The target is the bacterial AbiEi antitoxin C-terminal domain-containing protein.

Target sequence: MSGHLVHLRRGLWAFRDKVEPLALPVYLTDPFPSYVSLQSALYYHDMISQIPAITYAVSIGRTKRHDTPLGVVSVHHVHPSFFFGFETVGKRIAKMATPEKALIDFFYLSPAKSSLFKALPELELPRGFSEKKAYKIINKIRSVRRRNLVKSLFEKTLQMA

Starting minibinder: EIRVTIYIRHKGLTYVLNIVLALRGGKYHLEAILRDEDEVVVYEKHEIHDTLEDVFRALARIASQVKEVIEYLADVEADYKKELQ

Here is the predicted structure of the unmutated complex.
């Protein structure tokens, strides 16, 4: 029930029943901050129906896959200039991308990786989704080439929704 | 409550570390937030400690972690500038 320690990574242990899955990225990327995004955040916001097999997170720390007894977390690096657009959720330290940022993060991190993009064939925008906020996020992408690509992918998605 | 602001420069980058210590309900509430030049939070800790001795131990650990983050971000910045070119 309680008191079972599990090894999350070098030098990090947790009690199995004290760590919720959405908080795993924050523990695993310490001392670097992170938030849940991509397919995991899209599912959290009911934007896709397919339950992700692993937890997807964004961090200023290194891109890395973490295989732990409590689950697998895929961490994806972004420069600090794109590290925003998330809120604390639940009673603990878990951080979650907003619907708009989850979607733009997805396009930002996967423009050349079609397999990750194909995970959105059934995208639905939630009732409160703001196209205006999404464009503001896109406009913060400093690389002109990356910004234009992400904008194109976003606009294609709007036409199909 | 005690508030300390520390400005840190490293390899051409500037950071602001804000530390807040407050005694609430007999416990020490320690907050440490590191921001970069664009005010992005790149490190944060929120801790509650029973004693001042524990607070000082936490501050030593926080200093070590802030150093680690800042050193890494210098490498991140160098790589990012190459990608923008």
């Amino acid at each position: 029930m309680s008191g079972h320690l599990v090894h999350l990574r070098r030098g990090l242990w947790a009690f199995r029943d004290k760590v919720e899955p959405l908080a795993l990225p924050v523990y695993l990327t310490d001392p670097f901050p992170s938030y849940v995004s991509l397919q995991s955040a899209l599912y959290y916001h009911d934007m896709i129906s397919q339950i992700p097999a692993i937890t997807y997170a964004v961090s200023i720390g290194r891109t890395k896959r973490h295989d732990t007894p409590l689950g697998v977390v895929s961490v994806h690096h972004v420069h600090p200039s794109f590290f925003f657009g998330f809120e604390t959720v639940g009673k603990r330290i878990a951080k979650m991308a907003t619907p708009e940022k989850a979607l733009i993060d997805f396009f930002y991190l996967s423009p050349a990786k079609s397999s990750l993009f194909k995970a959105l064939p059934e995208l639905e925008l939630p009732r409160g989704f703001s196209e205006k906020k999404a464009y503001k996020i896109i406009n913060k992408i400093r690389s002109v080439r990356r910004r234009n690509l992400v904008k194109s992918l976003f606009e294609k998605t709007l036409q199909m929704a | 409550e005690i508030r300390v602001t520390i400005y840190i420069r490293h390899k051409g980058l500037t950071y602001v570390l804000n530390i807040v210590l407050a005694l609430r309900g007999g416990k020490y509430h320690l907050e440490a937030i590191l921001r970069d030049e664009d005010e992005v939070v790149v490190y944060e800790k929120h801790e509650i400690h029973d004693t001042l001795e524990d607070v000082f131990r936490a501050l030593a650990r926080i200093a070590s972690q802030v150093k680690e983050v800042i050193e890494y971000l210098a490498d991140v910045e160098a790589d990012y500038k190459k990608e923008l070119q």

Every structure and outcome here is a computed prediction, with no experimental confirmation.

## V69I

We begin in the binder's helix, where V69 rests against the target's P31 and F32. For variant V69I, predicted affinity is far lower than for the starting design, our parent sequence. The model cannot place the binder with confidence. Isoleucine adds just a methylene group, so we might infer that this pocket has little room to spare.

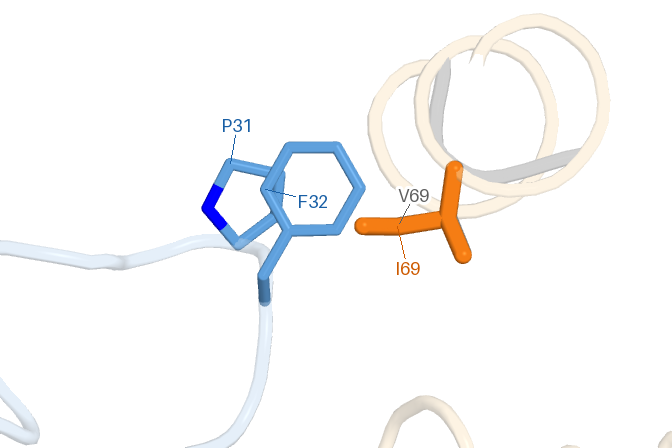
V69I overlaid on the parent's pose near target P31 and F32, with the old side chain gray, the new one orange and target residues blue. Throughout, dashed lines are the polar contacts of just the one model drawn; the text follows the consensus of the predictions, so the two can differ.

## K45H+E77T

The binder's strand residue K45 forms a salt bridge with target D30, while its helix residue E77 hydrogen-bonds to target H79. After K45H+E77T, predicted binding deteriorates sharply, and no reliable pose emerges. Histidine is shorter than lysine and mostly neutral, so it may give up the salt bridge, but we cannot separate the two mutations.

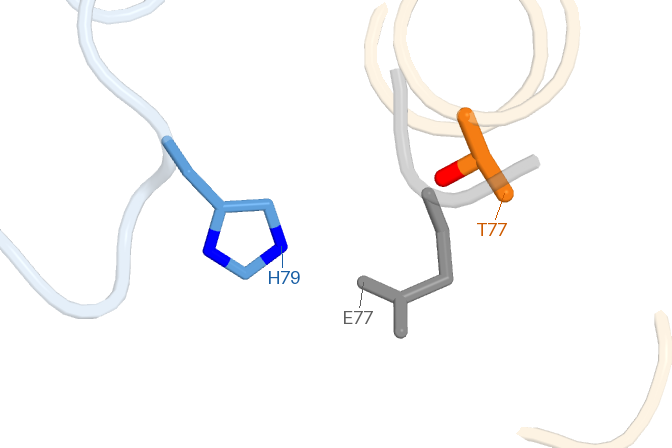
E77T overlaid on the parent's pose beside target H79.

## E44D+Y72K

On the binder's strand, E44 pairs with target K95. In the helix, Y72 lies against target F32, G61 and R62 and hydrogen-bonds to the backbone of I60 and R62. The E44D+Y72K form is predicted to perform far worse than the parent sequence. Its placement is uncertain, but trading a broad ring for a positive charge beside the target's R62 is a plausible cause.

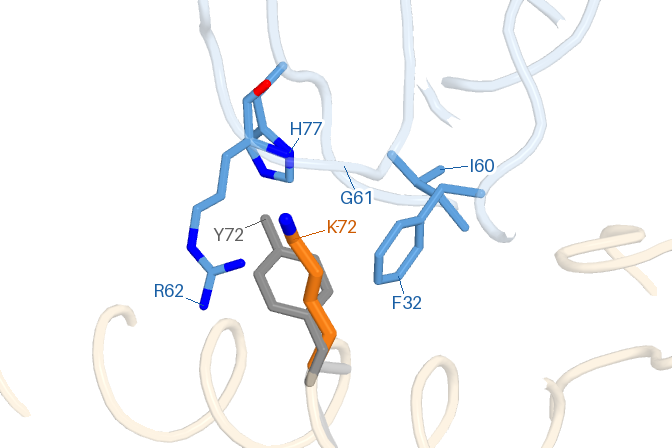
Y72K overlaid on the parent's pose, with target F32, I60, G61, R62 and H77.

## V40F+E77D

Binder V40, on the same strand, touches target P80 and F83, and E77 bonds to target H79. The V40F+E77D variant is expected to engage the target much less strongly than the parent sequence. We get no trustworthy pose. The phenyl ring may be too bulky here, though the shortened acid could also contribute.

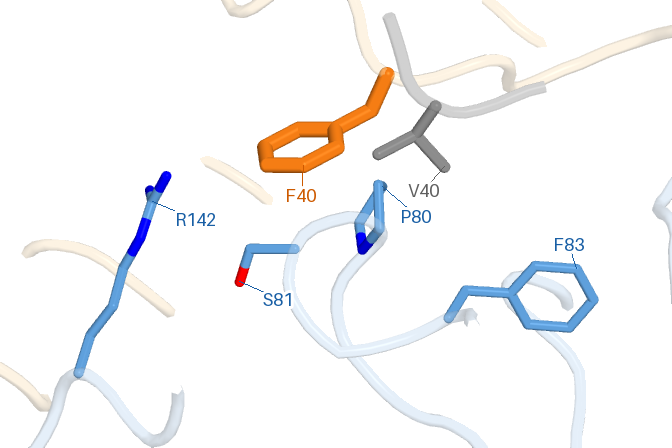
V40F with target P80, S81, F83 and R142.

## V42I+Y72Q

Now the binder's V42, which sits against target I60 and P80, changes along with Y72, the ring on target F32, G61 and R62. With V42I+Y72Q, the modelled complex seems far more loosely bound, and its geometry is unresolved. Glutamine can hydrogen-bond but lacks an aromatic face. Either that loss or crowding by isoleucine could be responsible.

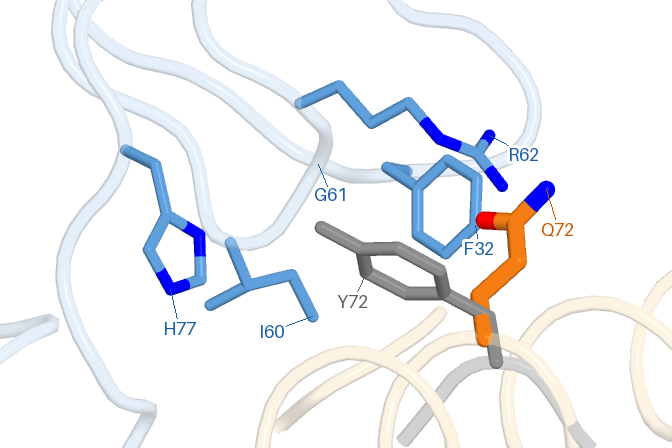
Y72Q overlaid on the parent's pose, with target F32, I60, G61, R62 and H77.

## Y72N+E77T

This pair replaces the binder's Y72, beside the target's I60–R62 loop, and E77, the partner of target H79. Predicted affinity for Y72N+E77T goes down steeply, again without a dependable pose. Every removal of the ring so far has fared badly, which suggests that it matters, although each came with a second mutation.

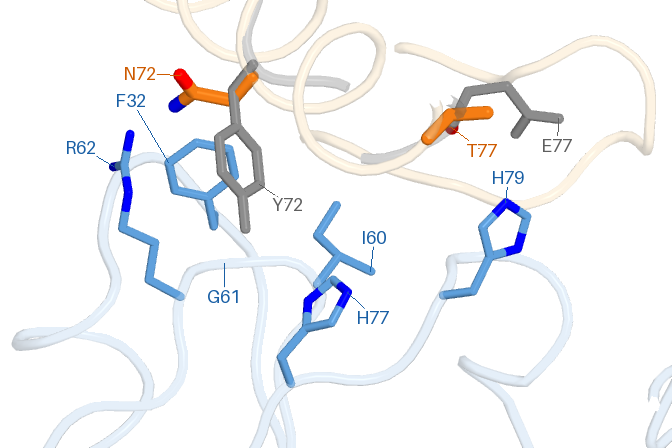
Y72N+E77T overlaid on the parent's pose, with target F32, I60–R62, H77 and H79.

## E44Y+L84W

Binder E44 pairs with target K95, and L84, at the helix's end, leans on target R142 and S143. For E44Y+L84W, computed affinity is lower than for the parent sequence. Y44 finds no lasting partner, and W84 keeps only R142. The binder's Y80 also leaves R142 and gains a hydrogen bond to target H77. Perhaps tryptophan displaces its neighbor, though the lost salt bridge may count too.

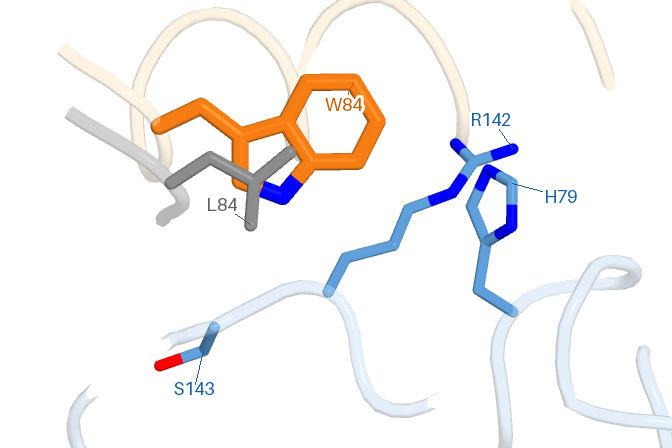
L84W with target H79, R142 and S143.

## Y43R

The binder's strand residue Y43 rests on target P31. After Y43R, predicted binding deteriorates. Arginine still touches P31 and adds a salt bridge to target D30, but the binder's Q65 loses its hydrogen bond to that aspartate. D30 already has binder K45 as a partner, so another positive charge may not repay the loss of a ring against proline.

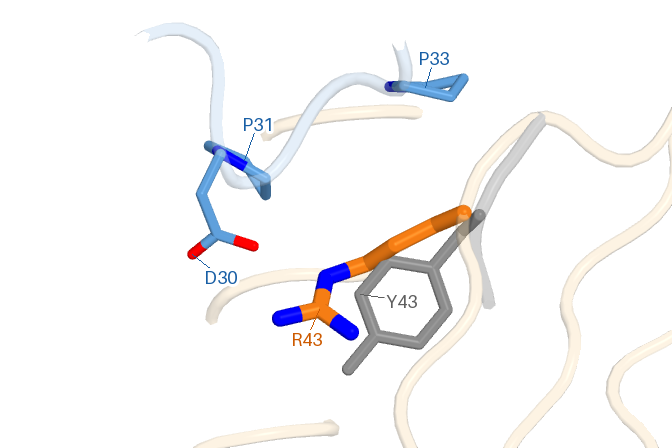
Y43R with target D30, P31 and P33.

## Y80E+L84K

Late in the binder's helix, Y80 lies against target H79 and R142, and L84 against R142 and S143. The Y80E+L84K form performs far worse than the parent sequence in the prediction. E80 touches and hydrogen-bonds to H79 and forms a salt bridge with R142, while K84 has no stable contact. Exposed polar bonds compete with water and probably cannot replace the lost packing, and lysine may be repelled by R142.

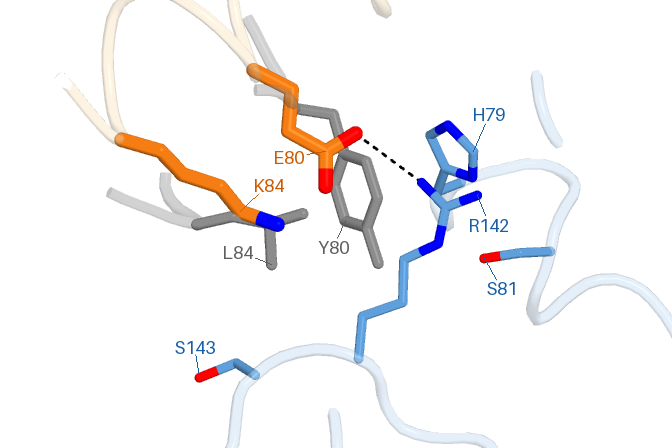
Y80E+L84K with target H79, S81, R142 and S143.

## A22G+V40S

Binder A22, on another strand, has no regular target contact, while V40 touches target P80 and F83. The A22G+V40S variant is predicted to engage the target more strongly, and it becomes the parent sequence. G22 makes no contact either. S40 stays against P80 and hydrogen-bonds to its backbone, although binder L73 loses touch with target I60. A small hydroxyl meeting a backbone carbonyl is the likely benefit, but an indirect effect of glycine remains possible.

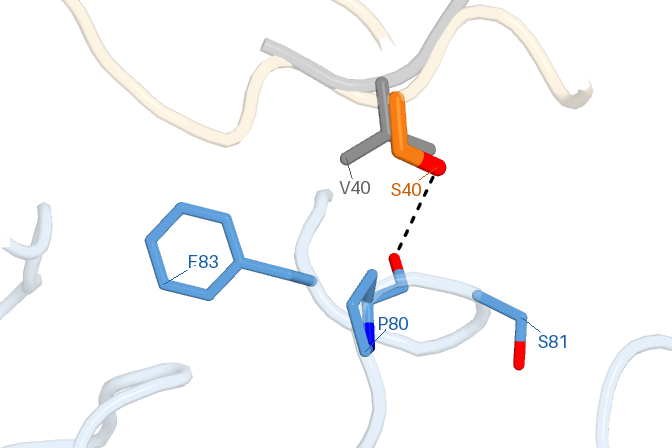
V40S with target P80, S81 and F83.

## E68Q+Y72W

In the binder's helix, E68 touches target P31, and Y72 covers target F32, G61 and R62 while bonding to the I60 backbone. With E68Q+Y72W, the modelled complex seems more tightly bound, so we carry both forward. The new residues keep the same partners, so contacts alone do not explain the gain. Tryptophan offers a wider ring that still donates a hydrogen bond, and glutamine removes a negative charge near target D30. Either could help.

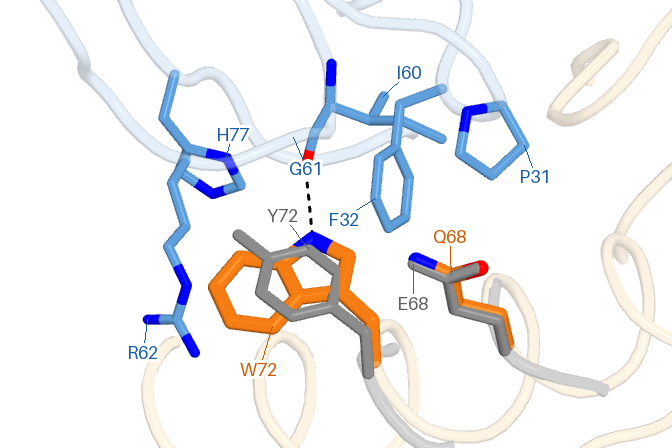
E68Q+Y72W with target P31, F32, I60–R62 and H77.

## K45G

We return to binder K45 and its salt bridge with target D30. Predicted affinity for K45G goes down steeply. Glycine makes no lasting contact, the binder shifts, and its Q65 loses the hydrogen bond to D30. This single mutation suggests that lysine anchors the pose, although glycine may also weaken the strand itself.

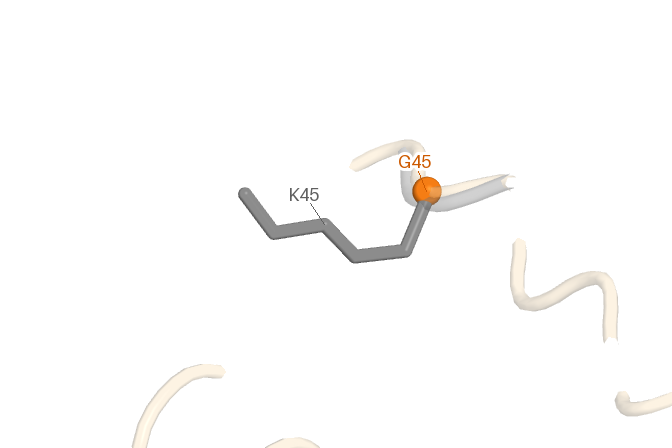
K45G, with the old binder overlaid on the new pose and no target residue close enough to draw.

## E77K

Binder E77 both touches and hydrogen-bonds to target H79. For E77K, modelled affinity is lower than for the parent sequence. Lysine loses contact with the target. A positive side chain probably suits the surroundings of this histidine less well than an acid does.

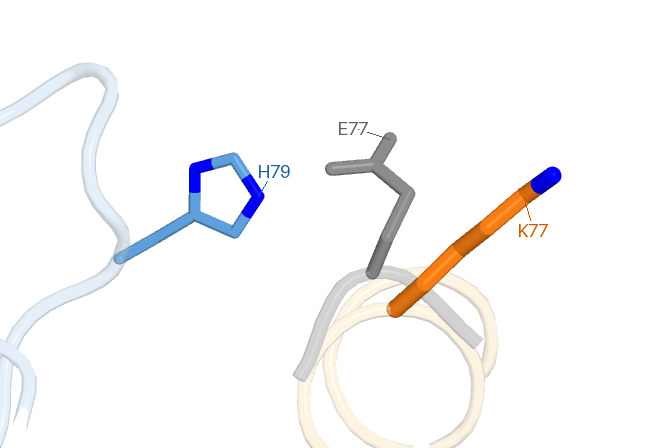
E77K beside target H79.

## E77D

Now the same glutamate, the partner of target H79, becomes a shorter acid. After E77D, predicted binding remains comparable, and we keep the parent sequence. Aspartate only grazes H79, so charge may matter more here than the hydrogen bond. This also points toward V40F as the trouble in V40F+E77D, though the parent was different then.

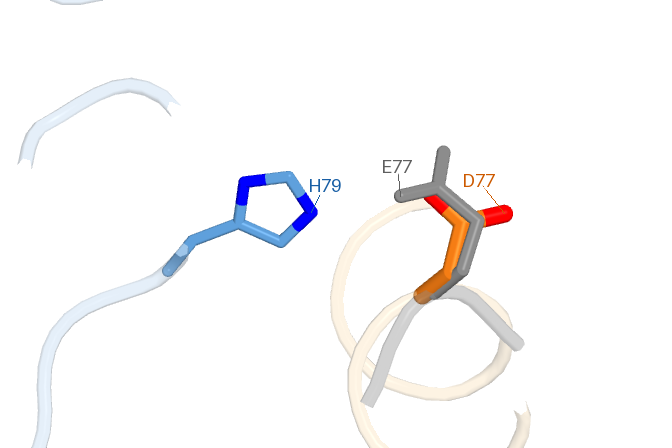
E77D beside target H79.

## V41T+E44A

On the binder's strand, V41 only brushes target P33 and F83, and E44 now scarcely reaches target K95. The V41T+E44A form is predicted to perform on a par with the parent sequence, which stays. T41 skims F83, and A44 has no consistent contact. Both positions appear peripheral in this pose.

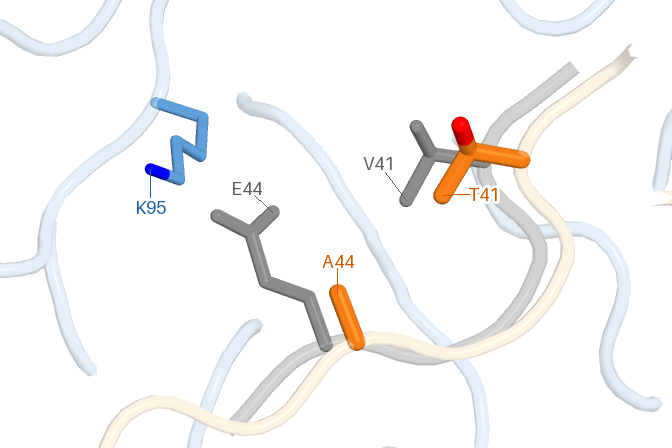
V41T+E44A with target K95.

## D38E+V76F

The binder's loop residue D38 forms a salt bridge with target R142, and its helix residue V76 touches target H77. The D38E+V76F variant is expected to engage the target much less strongly than the parent sequence. E38 keeps the bridge, and F76 reaches both H77 and H79, so lost contacts do not explain this. The ring may crowd a space that fits valine, though we cannot rule out the longer acid.

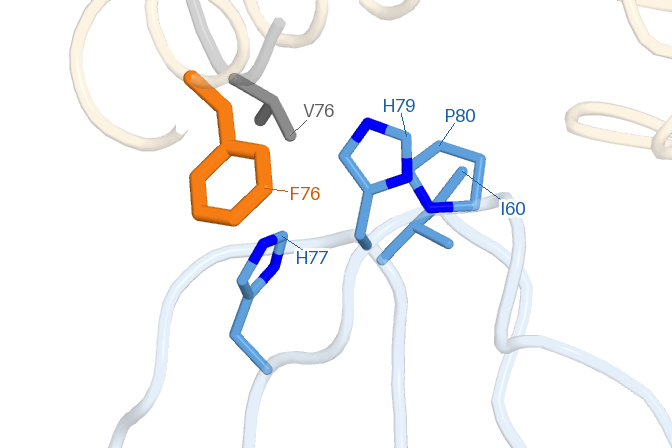
V76F with target I60, H77, H79 and P80.

## D36W

Binder D36, on the strand leading into that loop, makes only a glancing contact with target P80. With D36W, the modelled complex seems more tightly bound, and we keep the mutation. Tryptophan spreads across target H79, P80 and S81, and binder S40 gains a hydrogen bond to the target's F83 backbone. Meanwhile the binder loses its D38–R142 salt bridge, its Q65–D30 hydrogen bond and its V69–P31 contact. Covering this loop with a broad ring apparently outweighs those losses.

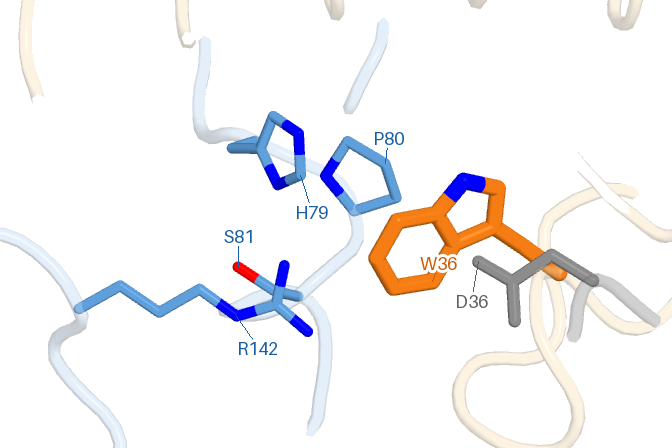
D36W with target H79, P80, S81 and R142.

## What this target wants

The best design carries A22G+D36W+V40S+E68Q+Y72W. Its predicted binding is far better than the start's, with a confidently modelled interface.

Final sequence: EIRVTIYIRHKGLTYVLNIVLGLRGGKYHLEAILRWEDESVVYEKHEIHDTLEDVFRALARIASQVKQVIEWLADVEADYKKELQ

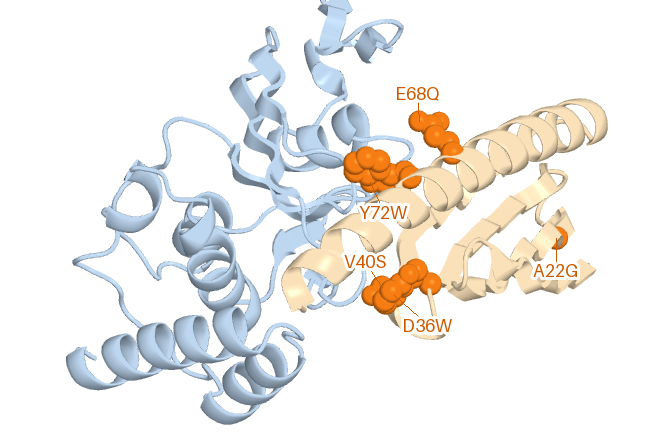
The final complex, with the target pale blue, the binder pale orange and side chains that differ from the start as orange spheres.

The predictions favor broad aromatic rings on the target's loops: binder W36 over H79–S81, W72 against F32 and I60–R62, and Y43 on P31. They also favor a small hydrogen-bond donor at binder position 40 for the target's P80 and F83 backbone, lysine at 45 for target D30, and an acid at 77 near target H79.

Compact hydrophobic residues appear to suit binder positions 42, 69 and 76, and Y80 and L84 seem worth keeping against target R142. The final model adds salt bridges from binder E39 and E83 to target R142 and R146, though neither position was varied. Binder positions 41 and 44 look tolerant.

The predictions argue against extra bulk at binder position 69, and probably at 40, 76 and 84, against lysine at 77, and against trading an interface ring for a charged or polar side chain, even one that makes a new salt bridge.